Engineer: What surface does this nanobody cover on its target, a putative zinc-binding protein involved in type VI secretion from Yersiniaceae?

The target sequence is MTKPIIVLGDKTDHGGVVTTACSGFKSQGSLVACEGDTVVCPQHGTTVIIGHAQGFSVGGKNVAREGDQTSCGARLIARHYSLSSGR

The starting binder is QVQLQESGGGLVQAGGSLRLSCAASGNIDSRNPMGWYRQAPGKERELVAGINSRGTALYADSVKGRFTISRDNAKNTVYLQMNSLKPEDTAVYYCAVGRGTDITTESAVLYWGQGTQVTVSS

Computed backbone of the complex, before any changes:
């Protein structure tokens, strides 16, 4: 079971938003986010993605996937045009 | 009209090395990412490695630390150095050029090579 990739603009379960995606790659028109990219959380301020999911790395950093956590404990949510739903 | 020509595949013992090359014979936009997919018998084709125009490399976790992707923009050529090969690396390897900055989705691939067989014996 493959979890969707997180891209710029994706949200968290704290209502946060992924605000950087510095991988240098796109997926389906959106910039791919990796561990260390910024998530602005309305509850906790500026936080970063902690990339624990297995899959791919870019420049030595894990690519973020749905369910990965941020430094404030939020969980990342892939937007609705995910590959798993459009299969 | 762009054609991709892979070379460097073959038969090698486990632990060995191969270097794949893929040269484009037409004009490609050097800003597009290039990369390698592979397909083992009975399996889906999977992304192995990609490299963008700035030289940033993307790797599948299964090959990280063993494979190195590089490109020569002047020659429109991408390379895959494959070290410490394992039998599980046995597959047809396909060169790919992605649309825009996307090589992560097969549907975003503009051009595919014909494939080169890599076989790793135990």
């Amino acid at each position: 079971m493959t979890k969707p990739i997180i891209v710029l603009g994706d949200k968290t379960d704290h209502g946060g938003v992924v605000t950087t995606a510095c991988s240098g790659f796109k997926s389906q028109g959106s910039l791919v986010a990796c561990e260390g990219d910024t998530v602005v959380c309305p509850q906790h301020g500026t936080t970063v993605i902690i990339g624990h999911a297995q899959g791919f790395s870019v420049g030595g950093k894990n690519v973020a996937r749905e369910g990965d956590q941020t430094s404030c404990g939020a969980r990342l949510i892939a937007r609705h045009y995910s590959l798993s739903s459009g299969r | 009209q762009v054609q991709l020509q892979e070379s460097g595949g073959g038969l090698v013992q486990a632990g060995g090395s191969l270097r794949l090359s893929c040269a484009a014979s037409g004009n490609i936009d050097s800003r597009n990412p290039m990369g390698w997919y592979r397909q083992a018998p009975g399996k889906e084709r999977e992304l192995v490695a990609g490299i963008n125009s700035r030289g940033t490399a993307l790797y599948a976790d299964s090959v990280k630390g063993r494979f190195t992707i590089s490109r020569d923009n002047a020659k429109n050529t991408v390379y895959l150095q494959m070290n410490s090969l394992k039998p599980e690396d046995t597959a047809v390897y396909y060169c790919a050029v992605g649309r825009g900055t996307d090589i992560t989705t097969e549907s975003a691939v503009l051009y595919w090579g014909q494939g080169t067989q890599v076989t790793v014996s135990s």

Analyst: It covers a short strand, target Phe56 to Val58, and nearby loops, notably target Gly24 to Gln28. The binder's CDR2 loop and adjoining framework lie along the strand, while CDR3 follows that loop. Numbering is sequential along each chain, with no antibody scheme. Structures and binding changes alike come from computation, not laboratory measurement.

Engineer: Gain, loss or no change from asparagine in place of both Asp102 and Thr104 in the binder's CDR3?

Analyst: A large predicted loss. Asp102 lies against target Lys26 and Ser27 and hydrogen-bonds to the Gln28 backbone, while Thr104 bonds to target Lys26 and Ser27. The mutant has no reliable pose, so the loss cannot be traced to either mutation.

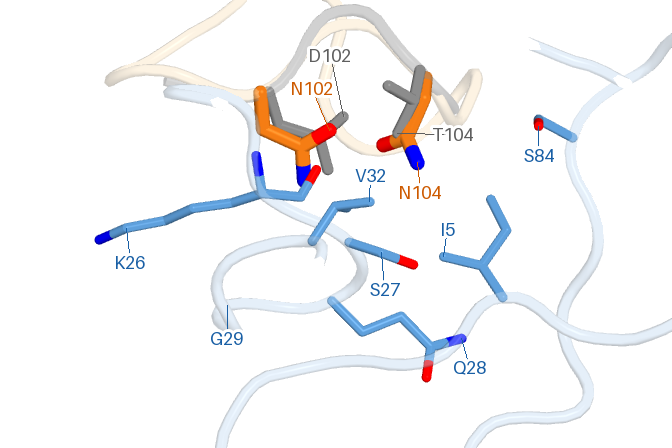
Asparagine in place of Asp102 and Thr104, near target Lys26 to Gly29, with old side chains gray, new ones orange and target residues blue. Dashes in these pictures mark polar contacts in a single prediction; the text goes by what most predictions agree on, which may be fewer bonds.

Engineer: Is lysine in place of Ala57, in CDR2, an upgrade or a downgrade?

Analyst: Neither; it is predicted to be a sideways move. Both residues make the same backbone hydrogen bond with target Gly59, which plausibly explains the tolerance. New contacts from binder Thr56 and Thr105 bring no clear benefit, and alanine stays.

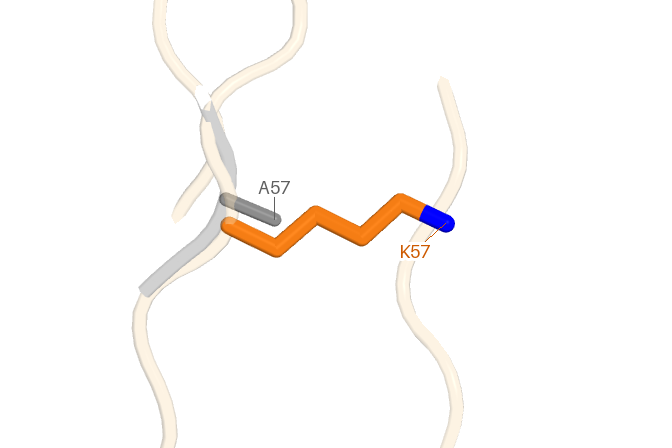
Lysine in place of Ala57, with no target residue near enough to draw.

Engineer: With glycine in place of Leu58, also in CDR2, how does the binder compare with the starting design?

Analyst: It is predicted to bind far worse. Leu58 nestles against target Phe25, Phe56 and Val58, and the mutant cannot be placed with confidence. Removing the side chain probably leaves that hydrophobic patch uncovered.

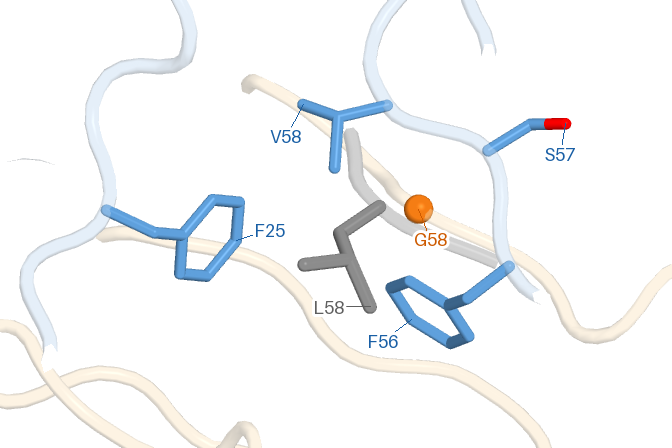
Glycine in place of Leu58, beside target Phe25, Phe56 and Val58.

Engineer: Say what valine in place of Pro33, in CDR1, does to the interaction.

Analyst: It tightens the predicted interaction, and valine is carried forward. Proline only grazes target Phe25, whereas valine rests against the ring, likely a better hydrophobic fit. Binder Thr56 and Thr101 also gain contact with that ring, though Ile103 loses it.

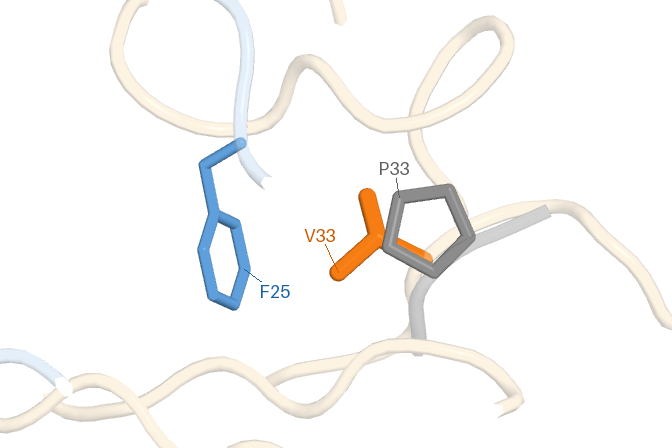
Valine in place of Pro33, beside target Phe25.

Engineer: Does the binder attach better with lysine in place of Asn52, valine in place of Thr56, asparagine in place of Leu58 and glutamate in place of Tyr59?

Analyst: No, it is expected to attach far less well. These CDR2 positions normally engage target Gly24, Phe25 and the strand, and no dependable pose remains. Polar asparagine facing the hydrophobic patch is a suspect, but it is not isolated here.

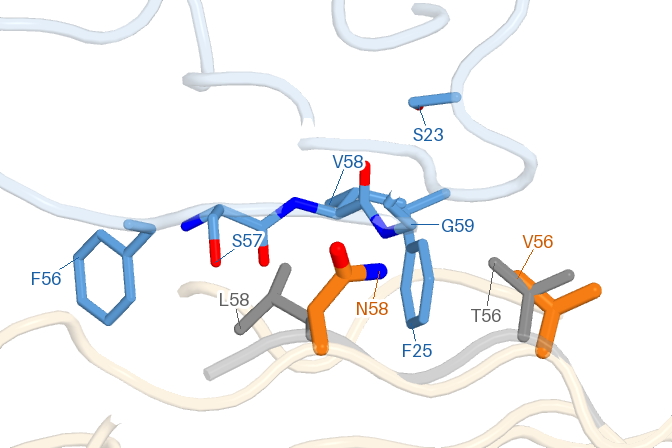
Asparagine in place of Leu58 and valine in place of Thr56, overlaid on the earlier pose near target Phe25, Phe56 and Val58.

Engineer: Do methionine in place of Val33 and histidine in place of Tyr59 enhance affinity over the best design so far?

Analyst: No, predicted affinity is greatly diminished, and the pose is uncertain. Methionine may be too long for valine's spot against target Phe25. Binder Tyr59 holds target Ser57 through its backbone, which histidine could also do, though it may still share the blame.

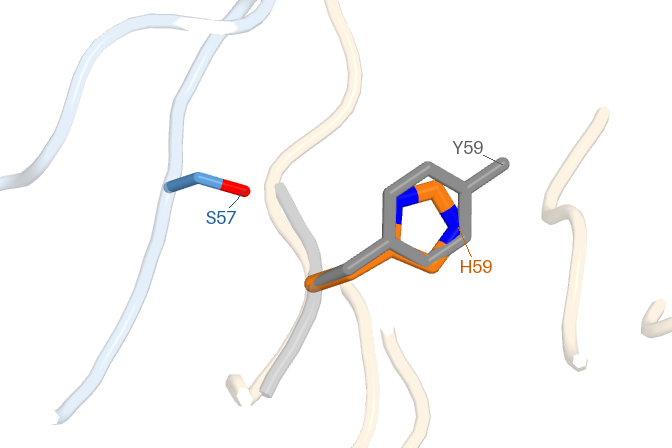
Histidine in place of Tyr59, beside target Ser57.

Engineer: Gain, loss or no change from glycine in place of Thr56, glutamate in place of Asp102, phenylalanine in place of Thr104 and serine in place of Thr105?

Analyst: A predicted gain, and all four are kept. Phe104 gives up threonine's hydrogen bond to target Ser27 but extends from target Ile5 to Val32 and Phe56, a nonpolar surface suited to an aromatic ring. The longer Glu102 retains aspartate's contacts, adding packing against target Gln28 and a hydrogen bond to the Gly29 backbone. Binder Gly56 now only skims target Phe25, and Ser105 loses a faint contact with target Gln28. Positions 102 and 104 look the likeliest contributors, but the gain belongs to the group.

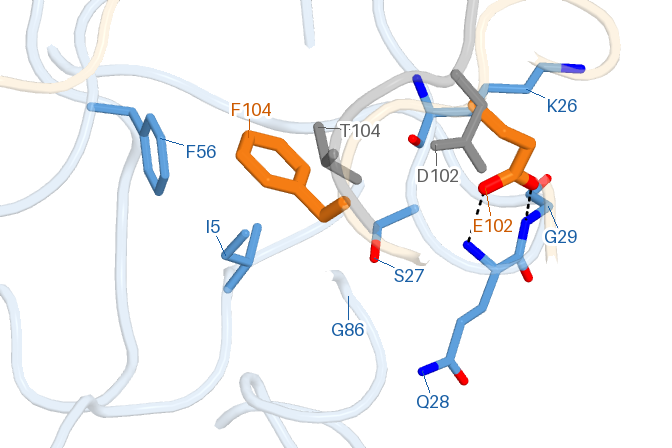
Phenylalanine in place of Thr104 and glutamate in place of Asp102, near target Ile5, Lys26 to Gly29 and Phe56.

Engineer: Is glutamate in place of Gly100, in CDR3, an upgrade or a downgrade?

Analyst: A predicted downgrade. Glycine has no lasting target contact, while glutamate forms a salt bridge with target Lys26, so the contacts do not explain the loss. The loop may need glycine's backbone freedom.

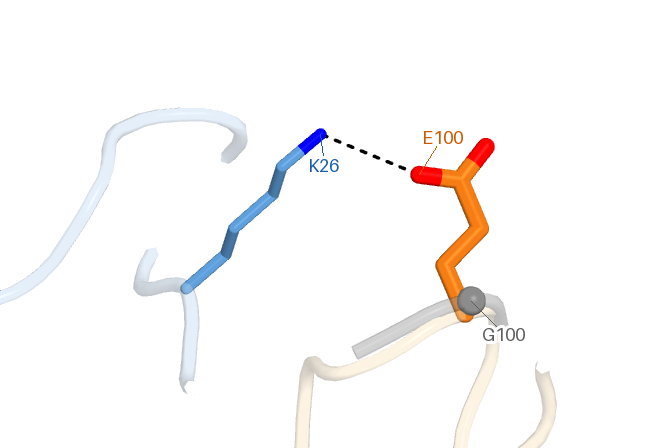
Glutamate in place of Gly100, beside target Lys26.

Engineer: With arginine in place of Asn52 and tryptophan in place of Gly98, how does the binder compare with the best design so far?

Analyst: It is predicted to bind better, and both are carried forward. Arg52 trades asparagine's hydrogen bond to the target Gly24 backbone for packing there, and still contacts target Phe25. Framework residues Asp61 and Lys64 gain hydrogen bonds to target Ser57. Trp98, in CDR3, makes no persistent target contact, so any contribution from it is probably indirect.

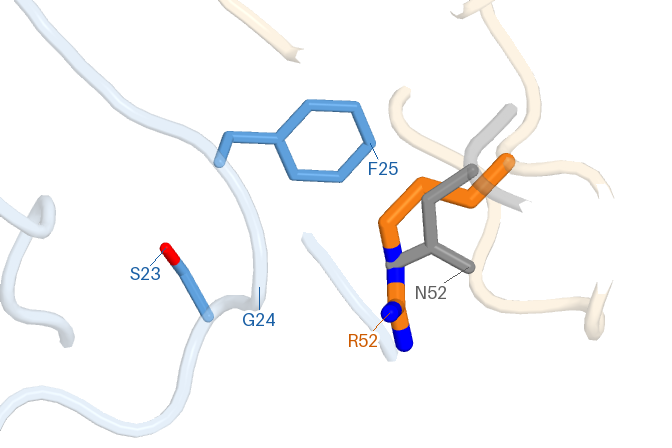
Arginine in place of Asn52, near target Ser23, Gly24 and Phe25.

Engineer: Say what aspartate in place of Thr101 and leucine in place of Glu102 do to the interaction.

Analyst: They loosen the modelled interaction sharply. Asp101 keeps the backbone pairing with target Lys26 but loses threonine's second bond there and its contact with target Phe25. Leucine's side chain cannot hydrogen-bond to target Gln28 and Gly29, and touches only Lys26. The framework's bonds to target Ser57 also disappear.

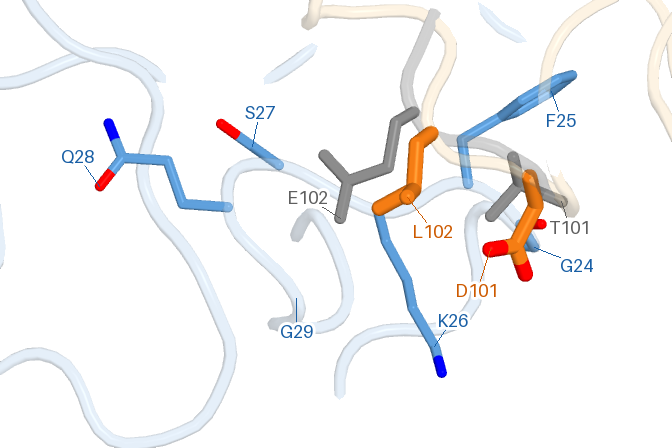
Leucine in place of Glu102 and aspartate in place of Thr101, along target Gly24 to Gly29.

Engineer: Does the binder attach better with just tryptophan in place of Glu102?

Analyst: No, computed attachment is far weaker, with no trustworthy pose. Glutamate fits along target Lys26 to Gly29, and a bulky ring presumably cannot reproduce its hydrogen bonds to that loop's backbone.

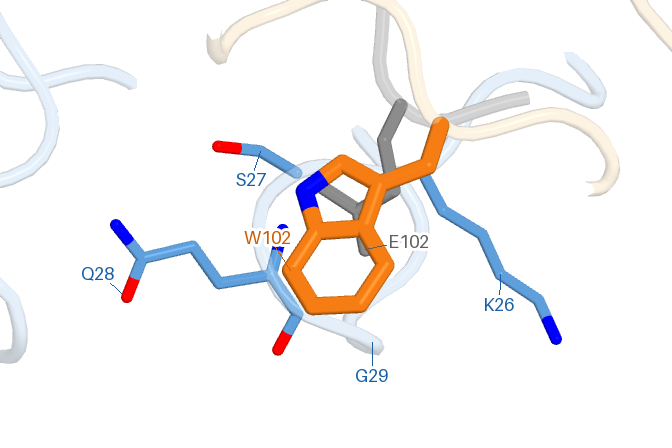
Tryptophan in place of Glu102, near target Lys26 to Gly29.

Engineer: Do asparagine in place of Thr101 and threonine in place of Phe104 enhance affinity?

Analyst: No, expected affinity is much diminished. Thr104 regains the bond to target Ser27 and still touches Ile5, but abandons target Val32, Phe56 and Val63. Asn101 bonds to the target Gly24 backbone but leaves Phe25. The new polar contacts apparently cannot repay the lost hydrophobic packing.

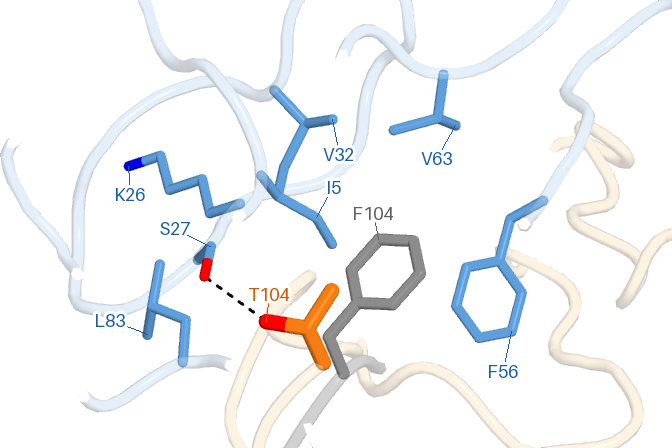
Threonine in place of Phe104, near target Ile5, Ser27, Val32, Phe56 and Val63.

Engineer: Gain, loss or no change from isoleucine in place of Leu58?

Analyst: Essentially no predicted change, so leucine stays. Isoleucine covers the same target Phe25, Phe56 and Val58, suggesting that hydrophobic bulk matters more here than the exact branching.

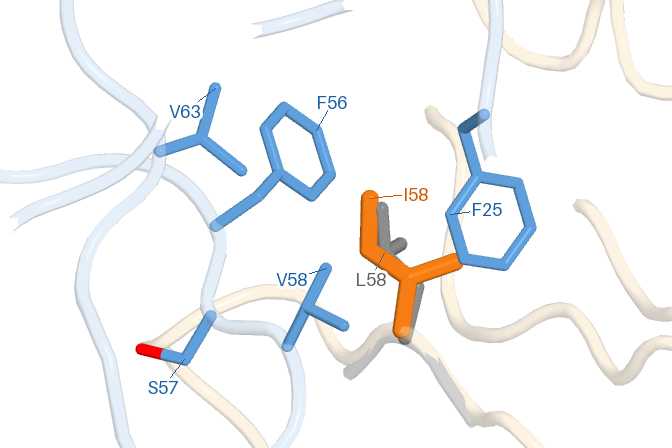
Isoleucine in place of Leu58, beside target Phe25, Phe56 and Val58.

Engineer: Is aspartate in place of Tyr59 an upgrade or a downgrade?

Analyst: Neither, by prediction, and tyrosine stays. The backbone hydrogen bond with target Ser57 survives a big change in size and charge, so this position seems to work mainly through its main chain.

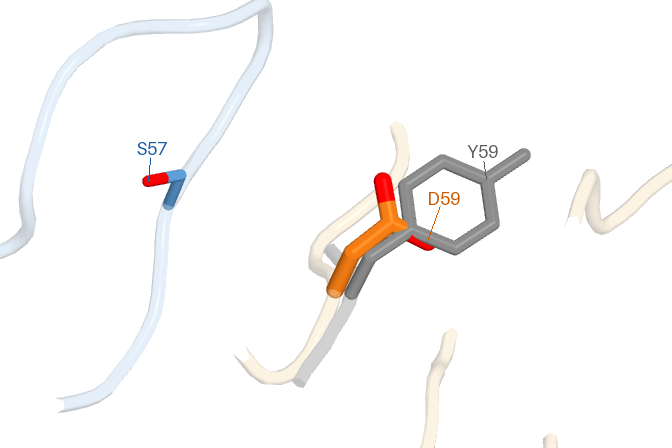
Aspartate in place of Tyr59, beside target Ser57.

Engineer: With isoleucine in place of Val33, serine in place of both Gly50 and Arg52, and arginine in place of Leu58, how does the binder compare with the best design so far?

Analyst: It is predicted to bind far worse. All four positions border target Phe25, and the mutant finds no convincing pose. Burying arginine's charge in the hydrophobic patch could be costly, although the other mutations may contribute.

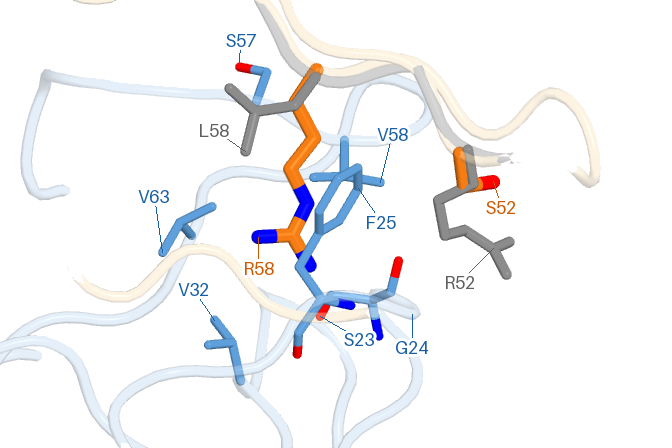
Arginine in place of Leu58 and serine in place of Arg52, overlaid on the earlier pose near target Gly24, Phe25 and Val58.

Engineer: Say what happens with lysine in place of Arg52, asparagine in place of Tyr59, aspartate in place of Glu102 and arginine in place of Phe104.

Analyst: The predicted interaction loosens greatly. The first three largely preserve their contacts. Arg104, however, loses target Val32, Phe56 and Val63 and sits near target Arg65, where like charges probably repel. The framework's bonds to target Ser57 vanish too, as does one from binder Thr101 to target Lys26.

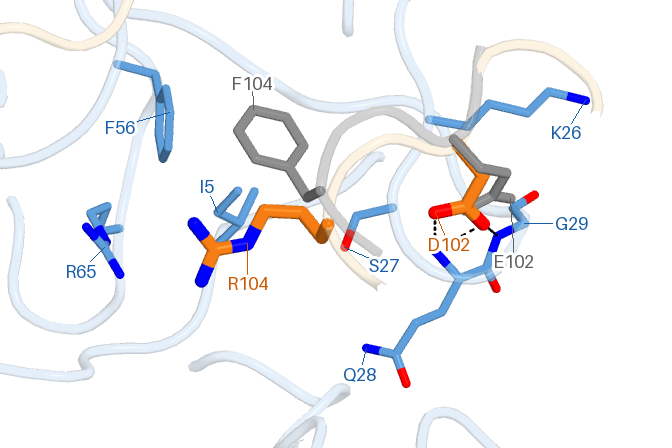
Arginine in place of Phe104 and aspartate in place of Glu102, near target Ile5, Gln28, Phe56 and Arg65.

Engineer: Does the binder attach better with tryptophan in place of Tyr59 and glutamate in place of Thr101?

Analyst: No, it is predicted to attach less well. Both keep their backbone pairings, with target Ser57 and Lys26 respectively. Glu101 lacks threonine's contact with target Phe25 and its extra bond to Lys26, which makes it the likelier cause.

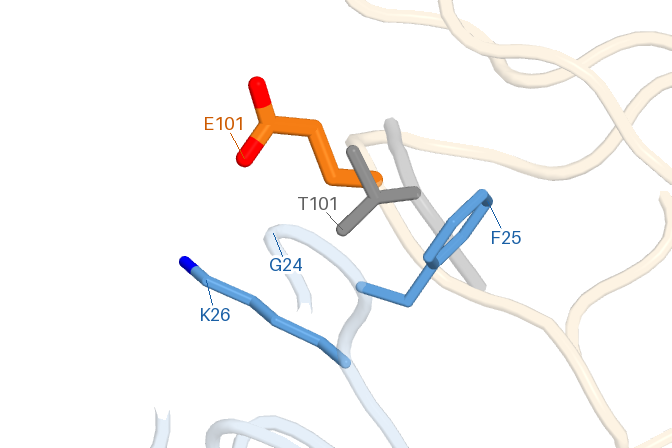
Glutamate in place of Thr101, near target Gly24, Phe25 and Lys26.

Engineer: Does glutamine in place of Gly50, in CDR2, enhance affinity?

Analyst: No, computed affinity falls steeply. Glycine hardly reaches target Phe25, while glutamine presses against it, and target Val32 changes partner from binder Phe104 to Ile103. The added side chain may crowd the ring and shift CDR3.

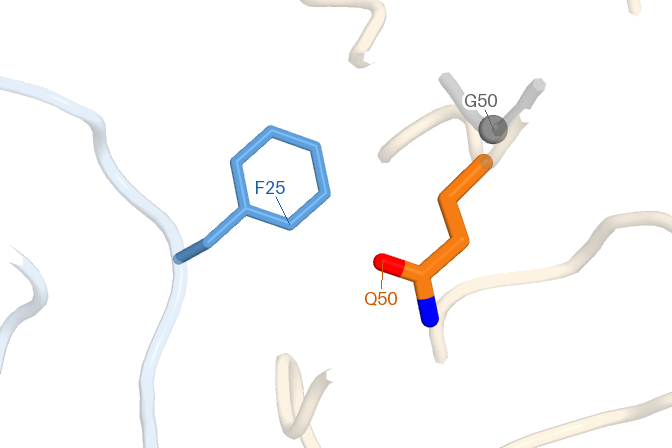
Glutamine in place of Gly50, beside target Phe25.

Engineer: Which design is best overall?

Analyst: The one carrying Val33, Arg52, Gly56, Trp98, Glu102, Phe104 and Ser105. It is predicted to bind far better than the start, with a confidently modelled interface.

Its sequence is QVQLQESGGGLVQAGGSLRLSCAASGNIDSRNVMGWYRQAPGKERELVAGIRSRGGALYADSVKGRFTISRDNAKNTVYLQMNSLKPEDTAVYYCAVWRGTEIFSESAVLYWGQGTQVTVSS

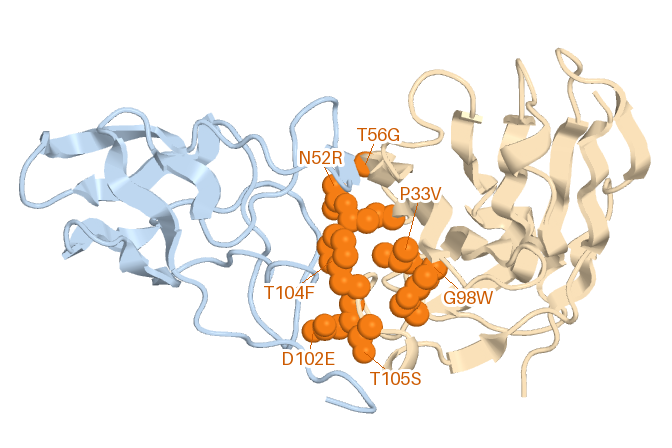
The whole final complex, with the target pale blue, the binder pale orange and side chains that differ from the start as orange spheres.

Engineer: What does this target want from a binder?

Analyst: The predictions favor hydrophobic cover for target Phe25, Phe56 and their neighbours. On the binder, that means valine at 33, leucine or isoleucine at 58 and phenylalanine at 104, supported by framework Leu47 and Ala60, with glycine leaving room at 50. Binder Arg52 is favored together with Trp98, though their effects are not separated.

Around that core, they favor hydrogen bonds to the target's backbone: binder Thr101 to target Lys26, binder Glu102 to target Gln28 and Gly29, and binder Asp61 to target Gly55. Binder positions 57 and 59 bond through their main chains and tolerate lysine and aspartate respectively.

The predictions argue against glycine at binder position 58, glutamine at 50, tryptophan at 102 and glutamate at 100, despite its salt bridge. Less directly, the combined mutants warn against polar or charged residues at 58 and 104, and against replacing Thr101.